# Maturing an antibody Fv against a PqqD family protein

The target is the HPr-rel-A system PqqD family protein from Ornithinimicrobium, of which the sequence here may be a single domain. It is rich in aspartate and glutamate.

Target sequence: MSGAGDAKEQTSTWQRDPAWGVADRPEEGDHGGRVYVAPLDTGIIHVLAGPAAVVCRGALAGHDVDAIREVAARELDVERDDVDPAAVRELLDELVSMGLLRRG

The binder is an antibody Fv, a heavy chain variable domain (H:) paired with a light chain variable domain (L:).

Starting design, heavy then light: VH: EVQLLESGGGLVQPGGSLRLSCAASGFLFVLHSMSWVRQAPGKGLEWVSTISASGRKTYDAESVKGRFTISRDNSKNTLYLQMNSLRAEDTAVYYCAKIESEERDGRLTYSLDPWGQGTLVTVSS VL: QSALTQPRSVSGSPGQSVTISCTGTRSNIGGDYSISWYQQHPGKAPKVIIYDASKRPSGVPDRFSGSKSGNTASLTISGLQAEDEADYYCSASNEKTVLFGGGTKVTVL

Structure prediction before any mutation:
Amino acid sequence: MSGAGDAKEQTSTWQRDPAWGVADRPEEGDHGGRVYVAPLDTGIIHVLAGPAAVVCRGALAGHDVDAIREVAARELDVERDDVDPAAVRELLDELVSMGLLRRG
Amino acid sequence: EVQLLESGGGLVQPGGSLRLSCAASGFLFVLHSMSWVRQAPGKGLEWVSTISASGRKTYDAESVKGRFTISRDNSKNTLYLQMNSLRAEDTAVYYCAKIESEERDGRLTYSLDPWGQGTLVTVSS
Amino acid sequence: QSALTQPRSVSGSPGQSVTISCTGTRSNIGGDYSISWYQQHPGKAPKVIIYDASKRPSGVPDRFSGSKSGNTASLTISGLQAEDEADYYCSASNEKTVLFGGGTKVTVL
């Protein structure tokens, strides 16, 4: 039953879990703005800023990692190579782990 | 240009402690995993520890597990290595290195690019 | 002891080719680990010259090439030049672990 063990490496897009609310404030703060997210049942607000905000915004727009990297590079005013794909996936995995995102 | 500048090395007695720092500039530090790699005088390279971009995941070589703690402060663009219970075999130049990754066919690949200049730690009575 | 086995030294004359082997196991080089090669001149920090088994970073001359077959990775330096005299380390890594070979000294005769 080998050969099927790489399921997490196959995720290409993400969606917001409907149990969470999102308020996007791209004009707030420094580069990347802020994204405010909260589970609707608890109301506890998490603030995403900078790179986390930009990656989250890209994922909510339905982008894959390559597209997230392109958008993040522009929004953060850095080169695409500075937006490391392993770091992008770590951020996305953490957003999935907290319940905000579902794997698409 | 990317720069990694290690500091905090020095002479310490066995059983002692030392904290190394690596000041990073020229790249988006918060979006890169980082590693410490050491090299004993006249010897080869030995991986010490890795920390993910967020700092939530850490991995240590078995030879240092429980004694060394990698950490990072993304607001200061600084990587740290807290070294406790130092032994003579910990004597080495300690390098800070930036992890580059690539995604290909759904797989991540990793390499260390660039490396800092290193800081010498000598553990001797 | 190094996790990956490299020859202690290799040598060649200017313009010739040298190849450095790096042998691991089915679980690392023969598996899903990322393979990279680092060049280190005396007194300097290492510098990556090959990543993902065969790719060159920008600025690395095309006379450096890498390959992998089974449990063995290889670095070939063609058109050997004096500045290629250095120590070379192979590496195999994943998210959790970085392995290094013992290093190979390349001498240009």

Residues are numbered sequentially along each chain, not by an antibody scheme. Residues without a prefix belong to the target. Every structure and every change in binding described here is computed, not measured.

The starting design does not settle into a pose that the modelling trusts, so its contacts cannot be described. Its sequence shows what it brings: a largely hydrophobic first heavy loop (CDR-H1) around H:L31 and H:H32, a small, polar second loop (CDR-H2) around H:S54, and a long third loop (CDR-H3) of mixed charge from H:I99 onward. Each round below applies its edits to the best design so far.

## Round 1: H:H32->F and H:E100->P

Following H:H32->F and H:E100->P, this binder is predicted to bind the target more strongly, and both edits are carried forward. H:F32, in CDR-H1, now rests against D82 and D84, while H:P100, in CDR-H3, only grazes D84. With no reliable earlier pose, the old contacts cannot be compared. One plausible reason for the gain is that a glutamate at H:100 would sit unfavorably beside the acidic D84, but the two edits are not separated.

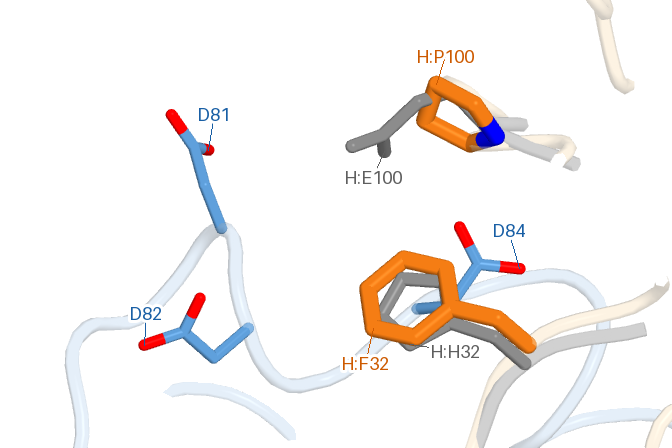
H:H32->F and H:E100->P in close-up near D81, D82 and D84, with the old side chains gray, the new ones orange and the target's residues blue. Each close-up shows one of several predicted models, with close polar atoms joined by dashes; the description keeps to bonds found in a majority of the models.

## Round 2: H:F29->I, H:S54->F and H:S101->N

Modeling suggests that, upon H:F29->I, H:S54->F and H:S101->N, the binder loses a great deal of its predicted affinity for the target, so none of the three is kept. In the best design so far, H:S54 hydrogen-bonds to E90 and E94 through its side chain and to E90 through its backbone. H:S101 hydrogen-bonds to D84 through both side chain and backbone, and its side chain also reaches the backbone of A86. H:F29 has no lasting contact. The variant yields no trustworthy pose. Phenylalanine cannot replace the side-chain hydrogen bonds of H:S54, which probably contributes, though H:S101->N may matter as much.

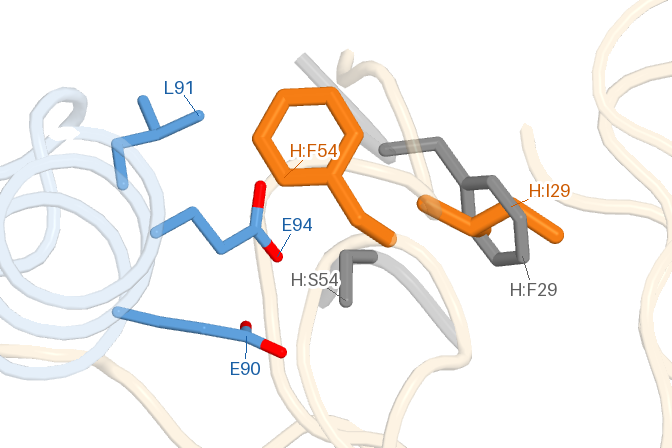
H:S54->F and H:F29->I near E90, L91 and E94, with the variant superimposed on the earlier design's pose.

## Round 3: H:S54->P, H:E103->D, H:D105->S and H:R107->K

Scoring of H:S54->P, H:E103->D, H:D105->S and H:R107->K against the target places the binder far below the best design so far in predicted binding, and the edits are dropped. H:S54 again gives up its bonds to E90 and E94. In CDR-H3, H:E103 had formed a salt bridge with R89 and leaned on P85; H:D105 and H:R107 had no steady contact to lose. No dependable pose emerges for the variant. Proline has no hydroxyl with which to replace serine's side-chain bonds, a likely part of the loss, but four edits made together cannot be ranked.

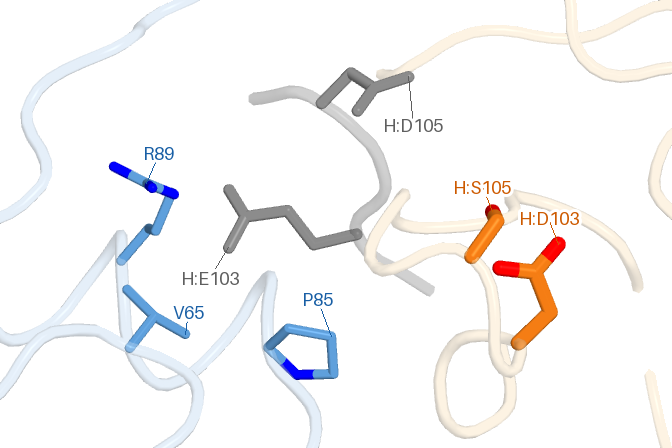
H:E103->D and H:D105->S near V65, P85 and R89, with the variant superimposed on the earlier design's pose.

## Round 4: H:S54->T, L:A53->V and L:P57->A

With H:S54->T, L:A53->V and L:P57->A, binding to the target is predicted to get better, and all three edits are carried forward. H:T54 keeps every hydrogen bond that H:S54 made to E90 and E94 and adds side-chain packing against both. The two light-chain edits, in CDR-L2, lie at positions without steady target contact before or after. The extra methyl group of threonine may therefore account for the gain, although the light-chain edits are not excluded.

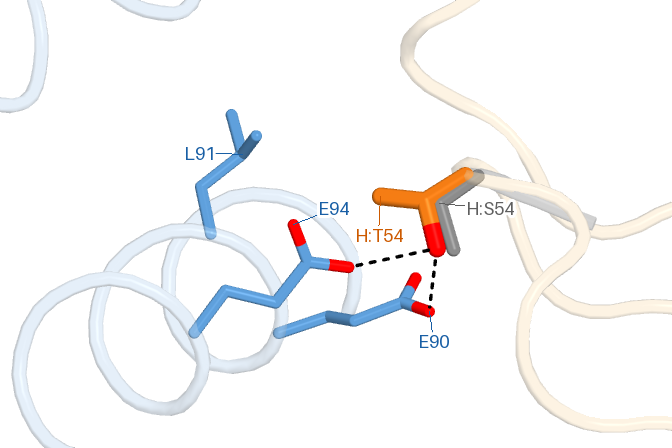
H:S54->T near E90, L91 and E94.

## Round 5: H:F32->H and H:A53->R

The predicted binding verdict for H:F32->H and H:A53->R in the binder is a marked worsening, and neither is kept. Before the edits, H:F32 sits against D82 and D84, while H:A53, in CDR-H2, lies against A87 and makes a backbone hydrogen bond to E90. The variant cannot be placed reliably. Arginine is far larger than alanine and may not fit where H:A53 meets A87, but the return of histidine at H:32 could be equally costly.

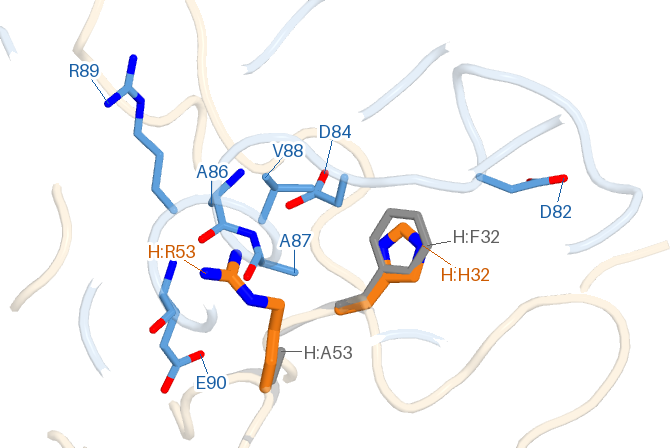
H:A53->R and H:F32->H near D82, D84, A86, A87, V88, R89 and E90, with the variant superimposed on the earlier design's pose.

## Round 6: H:F32->W, H:R56->N, H:K57->H and H:P100->Y

The binder with H:F32->W, H:R56->N, H:K57->H and H:P100->Y is predicted to be a far weaker hit than the best design so far, which continues unchanged. H:R56, in CDR-H2, had been forming a salt bridge with E94, and its neighbor H:K57 touched E90 lightly. H:F32 covered D82 and D84, with H:P100 at the edge of D84. None of these contacts can be confirmed in the variant. Asparagine carries no charge to pair with E94, which is a probable cost, though not the only candidate.

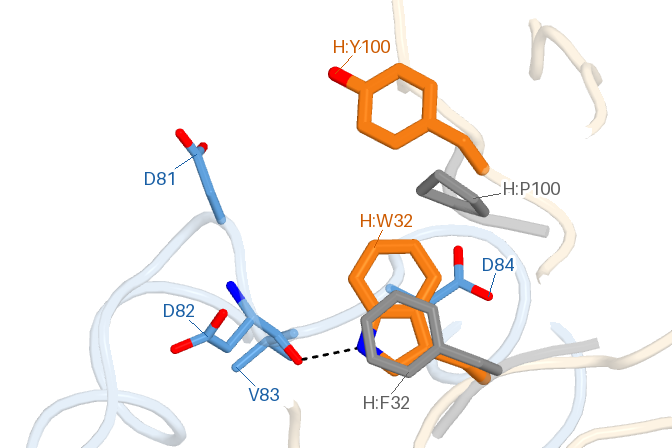
H:F32->W and H:P100->Y near D81, D82, V83 and D84.

## Round 7: H:L31->V, H:R56->T, H:I99->V and H:Y110->H

Following H:L31->V, H:R56->T, H:I99->V and H:Y110->H, this binder is predicted to bind the target much more weakly, and the edits are set aside. H:L31, in CDR-H1, had been nestled among P51, V83 and A87, and H:R56 had held its salt bridge with E94. H:I99 and H:Y110, both in CDR-H3, had made only slight contact with D84 and A86 respectively. The variant has no reliable pose. Valine is smaller than leucine and probably fills the space between P51, V83 and A87 less well, but the lost charge at H:56 is a rival explanation.

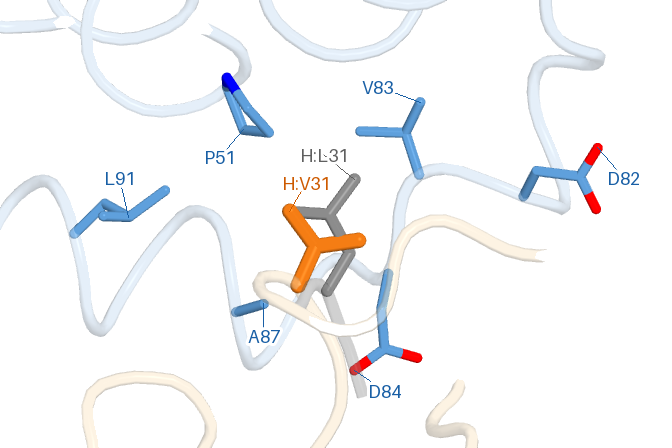
H:L31->V near P51, D82, V83, D84, A87 and L91.

## Round 8: H:L31->V, H:S101->Y and H:E103->I

Modeling suggests that, upon H:L31->V, H:S101->Y and H:E103->I, the binder loses much of its predicted affinity for the target, and nothing is carried forward. The edits alter the leucine beside P51, V83 and A87, the serine bonded to D84 and A86, and the glutamate paired with R89. Again the model offers no firm placement. Tyrosine is much bulkier than serine and may disturb the close contact at D84 and A86; the round does not isolate that effect.

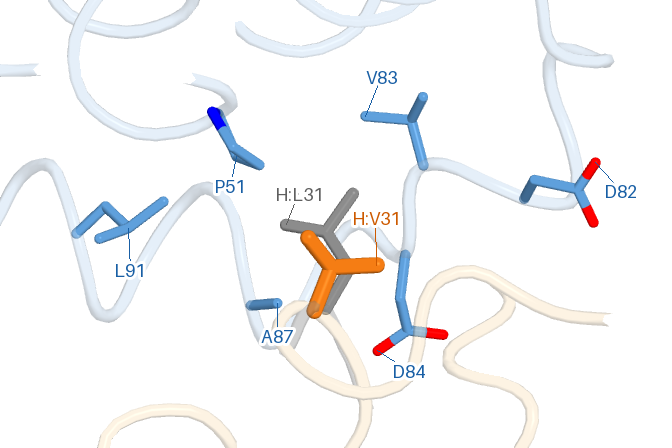
H:L31->V near P51, D82, V83, D84, A87 and L91, with the variant superimposed on the earlier design's pose.

## Round 9: H:V30->E

Scoring of H:V30->E against the target places the binder above the best design so far in predicted binding, and the edit is carried forward. Being alone, it can take the credit. H:V30, in CDR-H1, rests against P51, and H:E30 does the same. The listed contacts therefore do not explain the gain.

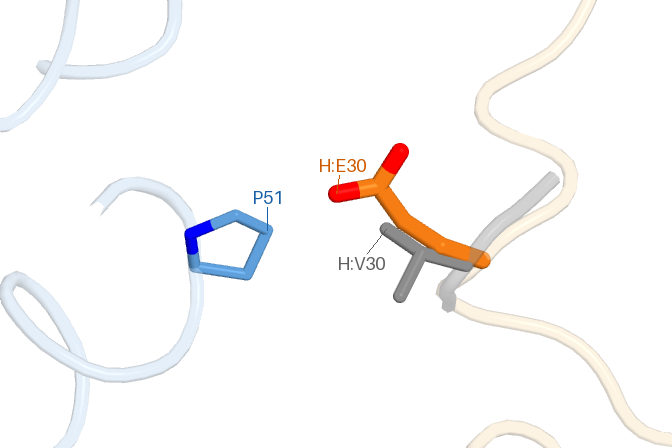
H:V30->E near P51.

## Round 10: H:S52->G, H:T54->S and H:D105->P

With H:S52->G, H:T54->S and H:D105->P, binding to the target is predicted to get much worse, and the edits are rejected. H:S52, in CDR-H2, had given E90 a hydrogen bond, alongside those of H:T54 to E90 and E94. H:D105 had no steady contact. The variant's pose is unreliable. Serine lacks the methyl group that H:T54 set against the two glutamates, a possible cost, but the change at H:52 touches the same glutamate E90.

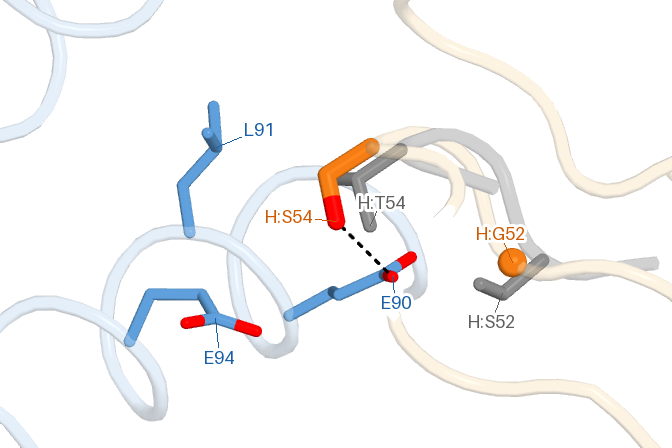
H:T54->S and H:S52->G near E90, L91 and E94.

## Round 11: H:L31->I, H:S52->G, H:I99->F and H:S101->N

The predicted binding verdict for H:L31->I, H:S52->G, H:I99->F and H:S101->N in the binder is heavily worsened, and the edits go no further. Three of the four positions had been well engaged: H:L31 with P51, V83 and A87, H:S52 with E90, and H:S101 with D84 and A86. H:I99 had merely brushed D84. No pose can be trusted afterward. Glycine has no side chain to bond with E90, so that link is likely gone, but the other changes may weigh as much.

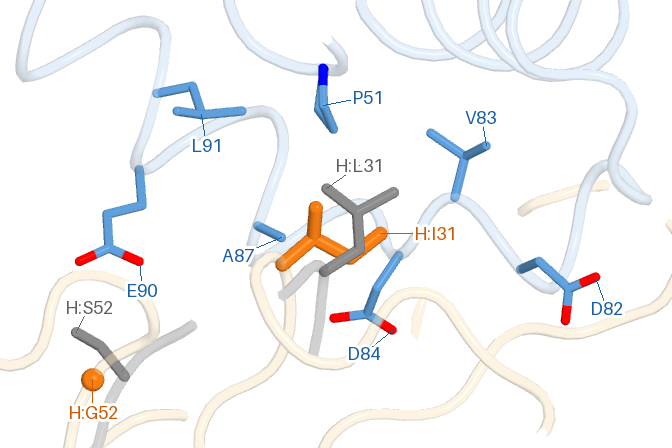
H:L31->I and H:S52->G near P51, D82, V83, D84, A87, E90 and L91, with the variant superimposed on the earlier design's pose.

## Round 12: H:F32->L, H:T54->S, H:I99->W and H:P100->I

The binder with H:F32->L, H:T54->S, H:I99->W and H:P100->I is predicted to be a far weaker hit than the best design so far, and it is not adopted. H:F32 had covered D82 and D84, and H:T54 had bonded to E90 and E94 while packing against them; H:I99 and H:P100 each had a light touch on D84. The variant lacks a dependable pose. Leucine is smaller than phenylalanine and may cover D82 and D84 less fully, though this round cannot separate that from the other edits.

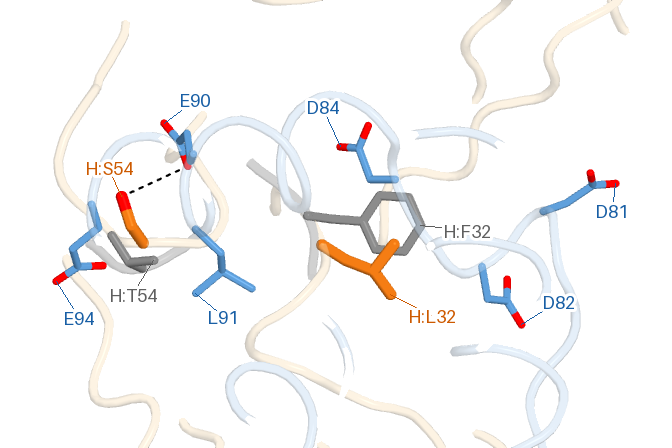
H:F32->L and H:T54->S near D81, D82, D84, E90, L91 and E94.

## Round 13: H:I99->K, H:E103->L, H:R104->K and H:S111->K

Following H:I99->K, H:E103->L, H:R104->K and H:S111->K, this binder is predicted to bind the target more strongly, and all four edits are carried forward. H:E103 gives up its salt bridge with R89, and H:L103 packs against V65 and P85 instead. H:K99 touches D84 as lightly as H:I99 did, and positions H:104 and H:111 have no steady contact before or after. The new hydrophobic contact at H:103 is a plausible source of the gain, but the lysines may contribute.

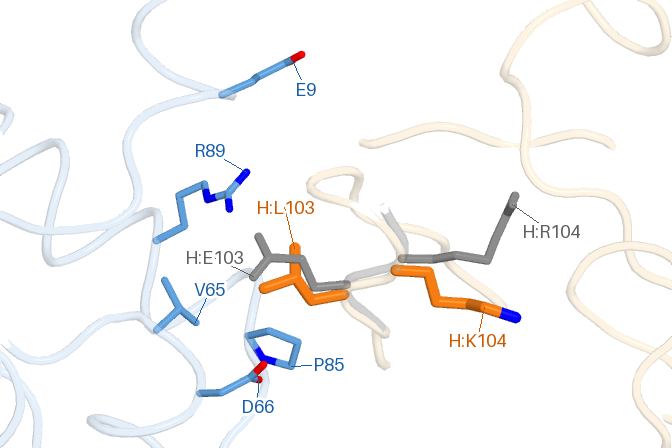
H:E103->L and H:R104->K near E9, V65, D66, P85 and R89.

## Round 14: H:F32->T and H:S101->T

Modeling suggests that, upon H:F32->T and H:S101->T, the binder loses a great deal of its predicted affinity for the target, and both edits are discarded. Here the contacts can be followed. H:T101 keeps all the hydrogen bonds of H:S101 to D84 and A86 and also packs against A86. The backbone of H:G106 gains a hydrogen bond to R89. H:T32, however, has no steady contact where H:F32 had met D82 and D84. Threonine's smaller size probably explains that gap, which is the likeliest source of the loss, though not a proven one.

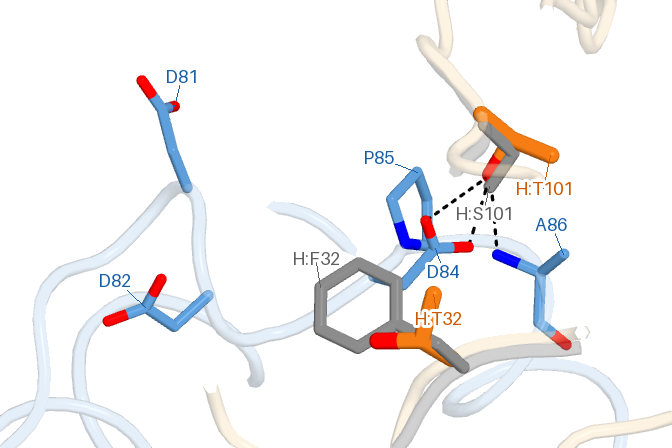
H:S101->T and H:F32->T near D81, D82, D84, P85 and A86.

## Round 15: H:E30->L and H:G106->S

Scoring of H:E30->L and H:G106->S against the target places the binder below the best design so far in predicted binding, and neither edit is kept. H:L30 still rests against P51, as H:E30 did. H:G106 had only light contact with E9 and R89, whereas H:S106 makes a backbone hydrogen bond to R89. The contacts thus give no reason for the decline, and the two edits cannot be told apart.

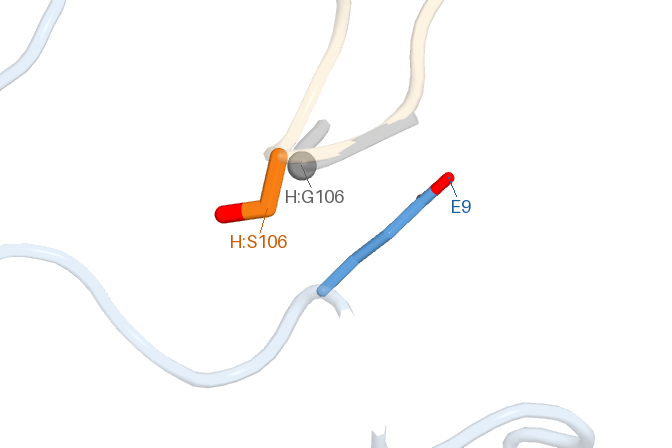
H:G106->S near E9.

## The final design

The best design overall is the one reached in round 13. It is predicted to bind far more strongly than the starting design, with a confidently modelled interface.

Final design, heavy then light: VH: EVQLLESGGGLVQPGGSLRLSCAASGFLFELFSMSWVRQAPGKGLEWVSTISATGRKTYDAESVKGRFTISRDNSKNTLYLQMNSLRAEDTAVYYCAKKPSELKDGRLTYKLDPWGQGTLVTVSS VL: QSALTQPRSVSGSPGQSVTISCTGTRSNIGGDYSISWYQQHPGKAPKVIIYDVSKRASGVPDRFSGSKSGNTASLTISGLQAEDEADYYCSASNEKTVLFGGGTKVTVL

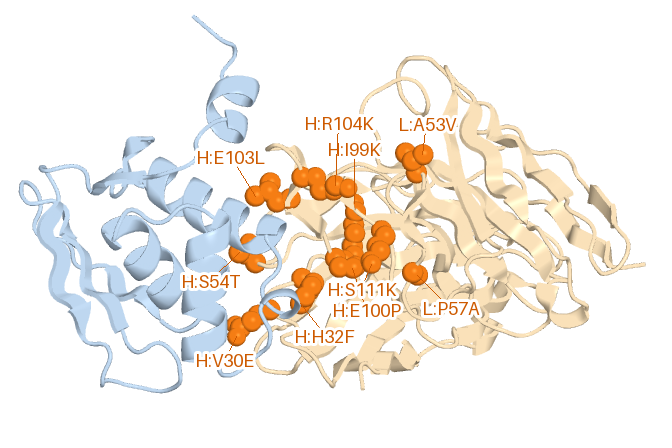
The whole final complex, with the target pale blue, the binder pale orange and the side chains that differ from the start shown as orange spheres.

## What this target wants from a binder

The predictions favor a heavy chain that combines hydrophobic contact with hydrogen bonds to an acidic surface. In CDR-H1, they favor leucine at H:31, among P51, V83 and A87; valine and isoleucine appear only in losing combinations. Phenylalanine is favored at H:32, against D82 and D84, since histidine, tryptophan, leucine and threonine all accompany losses. Glutamate at H:30 beats valine on its own, for reasons the contacts do not show.

In CDR-H2, E90 and E94 call for small hydroxyl side chains and positive charge: serine at H:52, threonine at H:54, arginine at H:56 and lysine at H:57. Phenylalanine or proline at H:54, and loss of the charge at H:56, are best avoided. A small alanine at H:53 suits A87.

In CDR-H3, serine at H:101 serves D84 and A86; asparagine and tyrosine accompany losses, while threonine keeps the bonds in a design that still fails. Leucine at H:103 is favored beside V65 and P85, although isoleucine falls within a losing set. H:L108 adds contact with P85, A86 and R89 and was never varied. Most of these lessons come from edits made together, so they are best read as leanings to test one position at a time.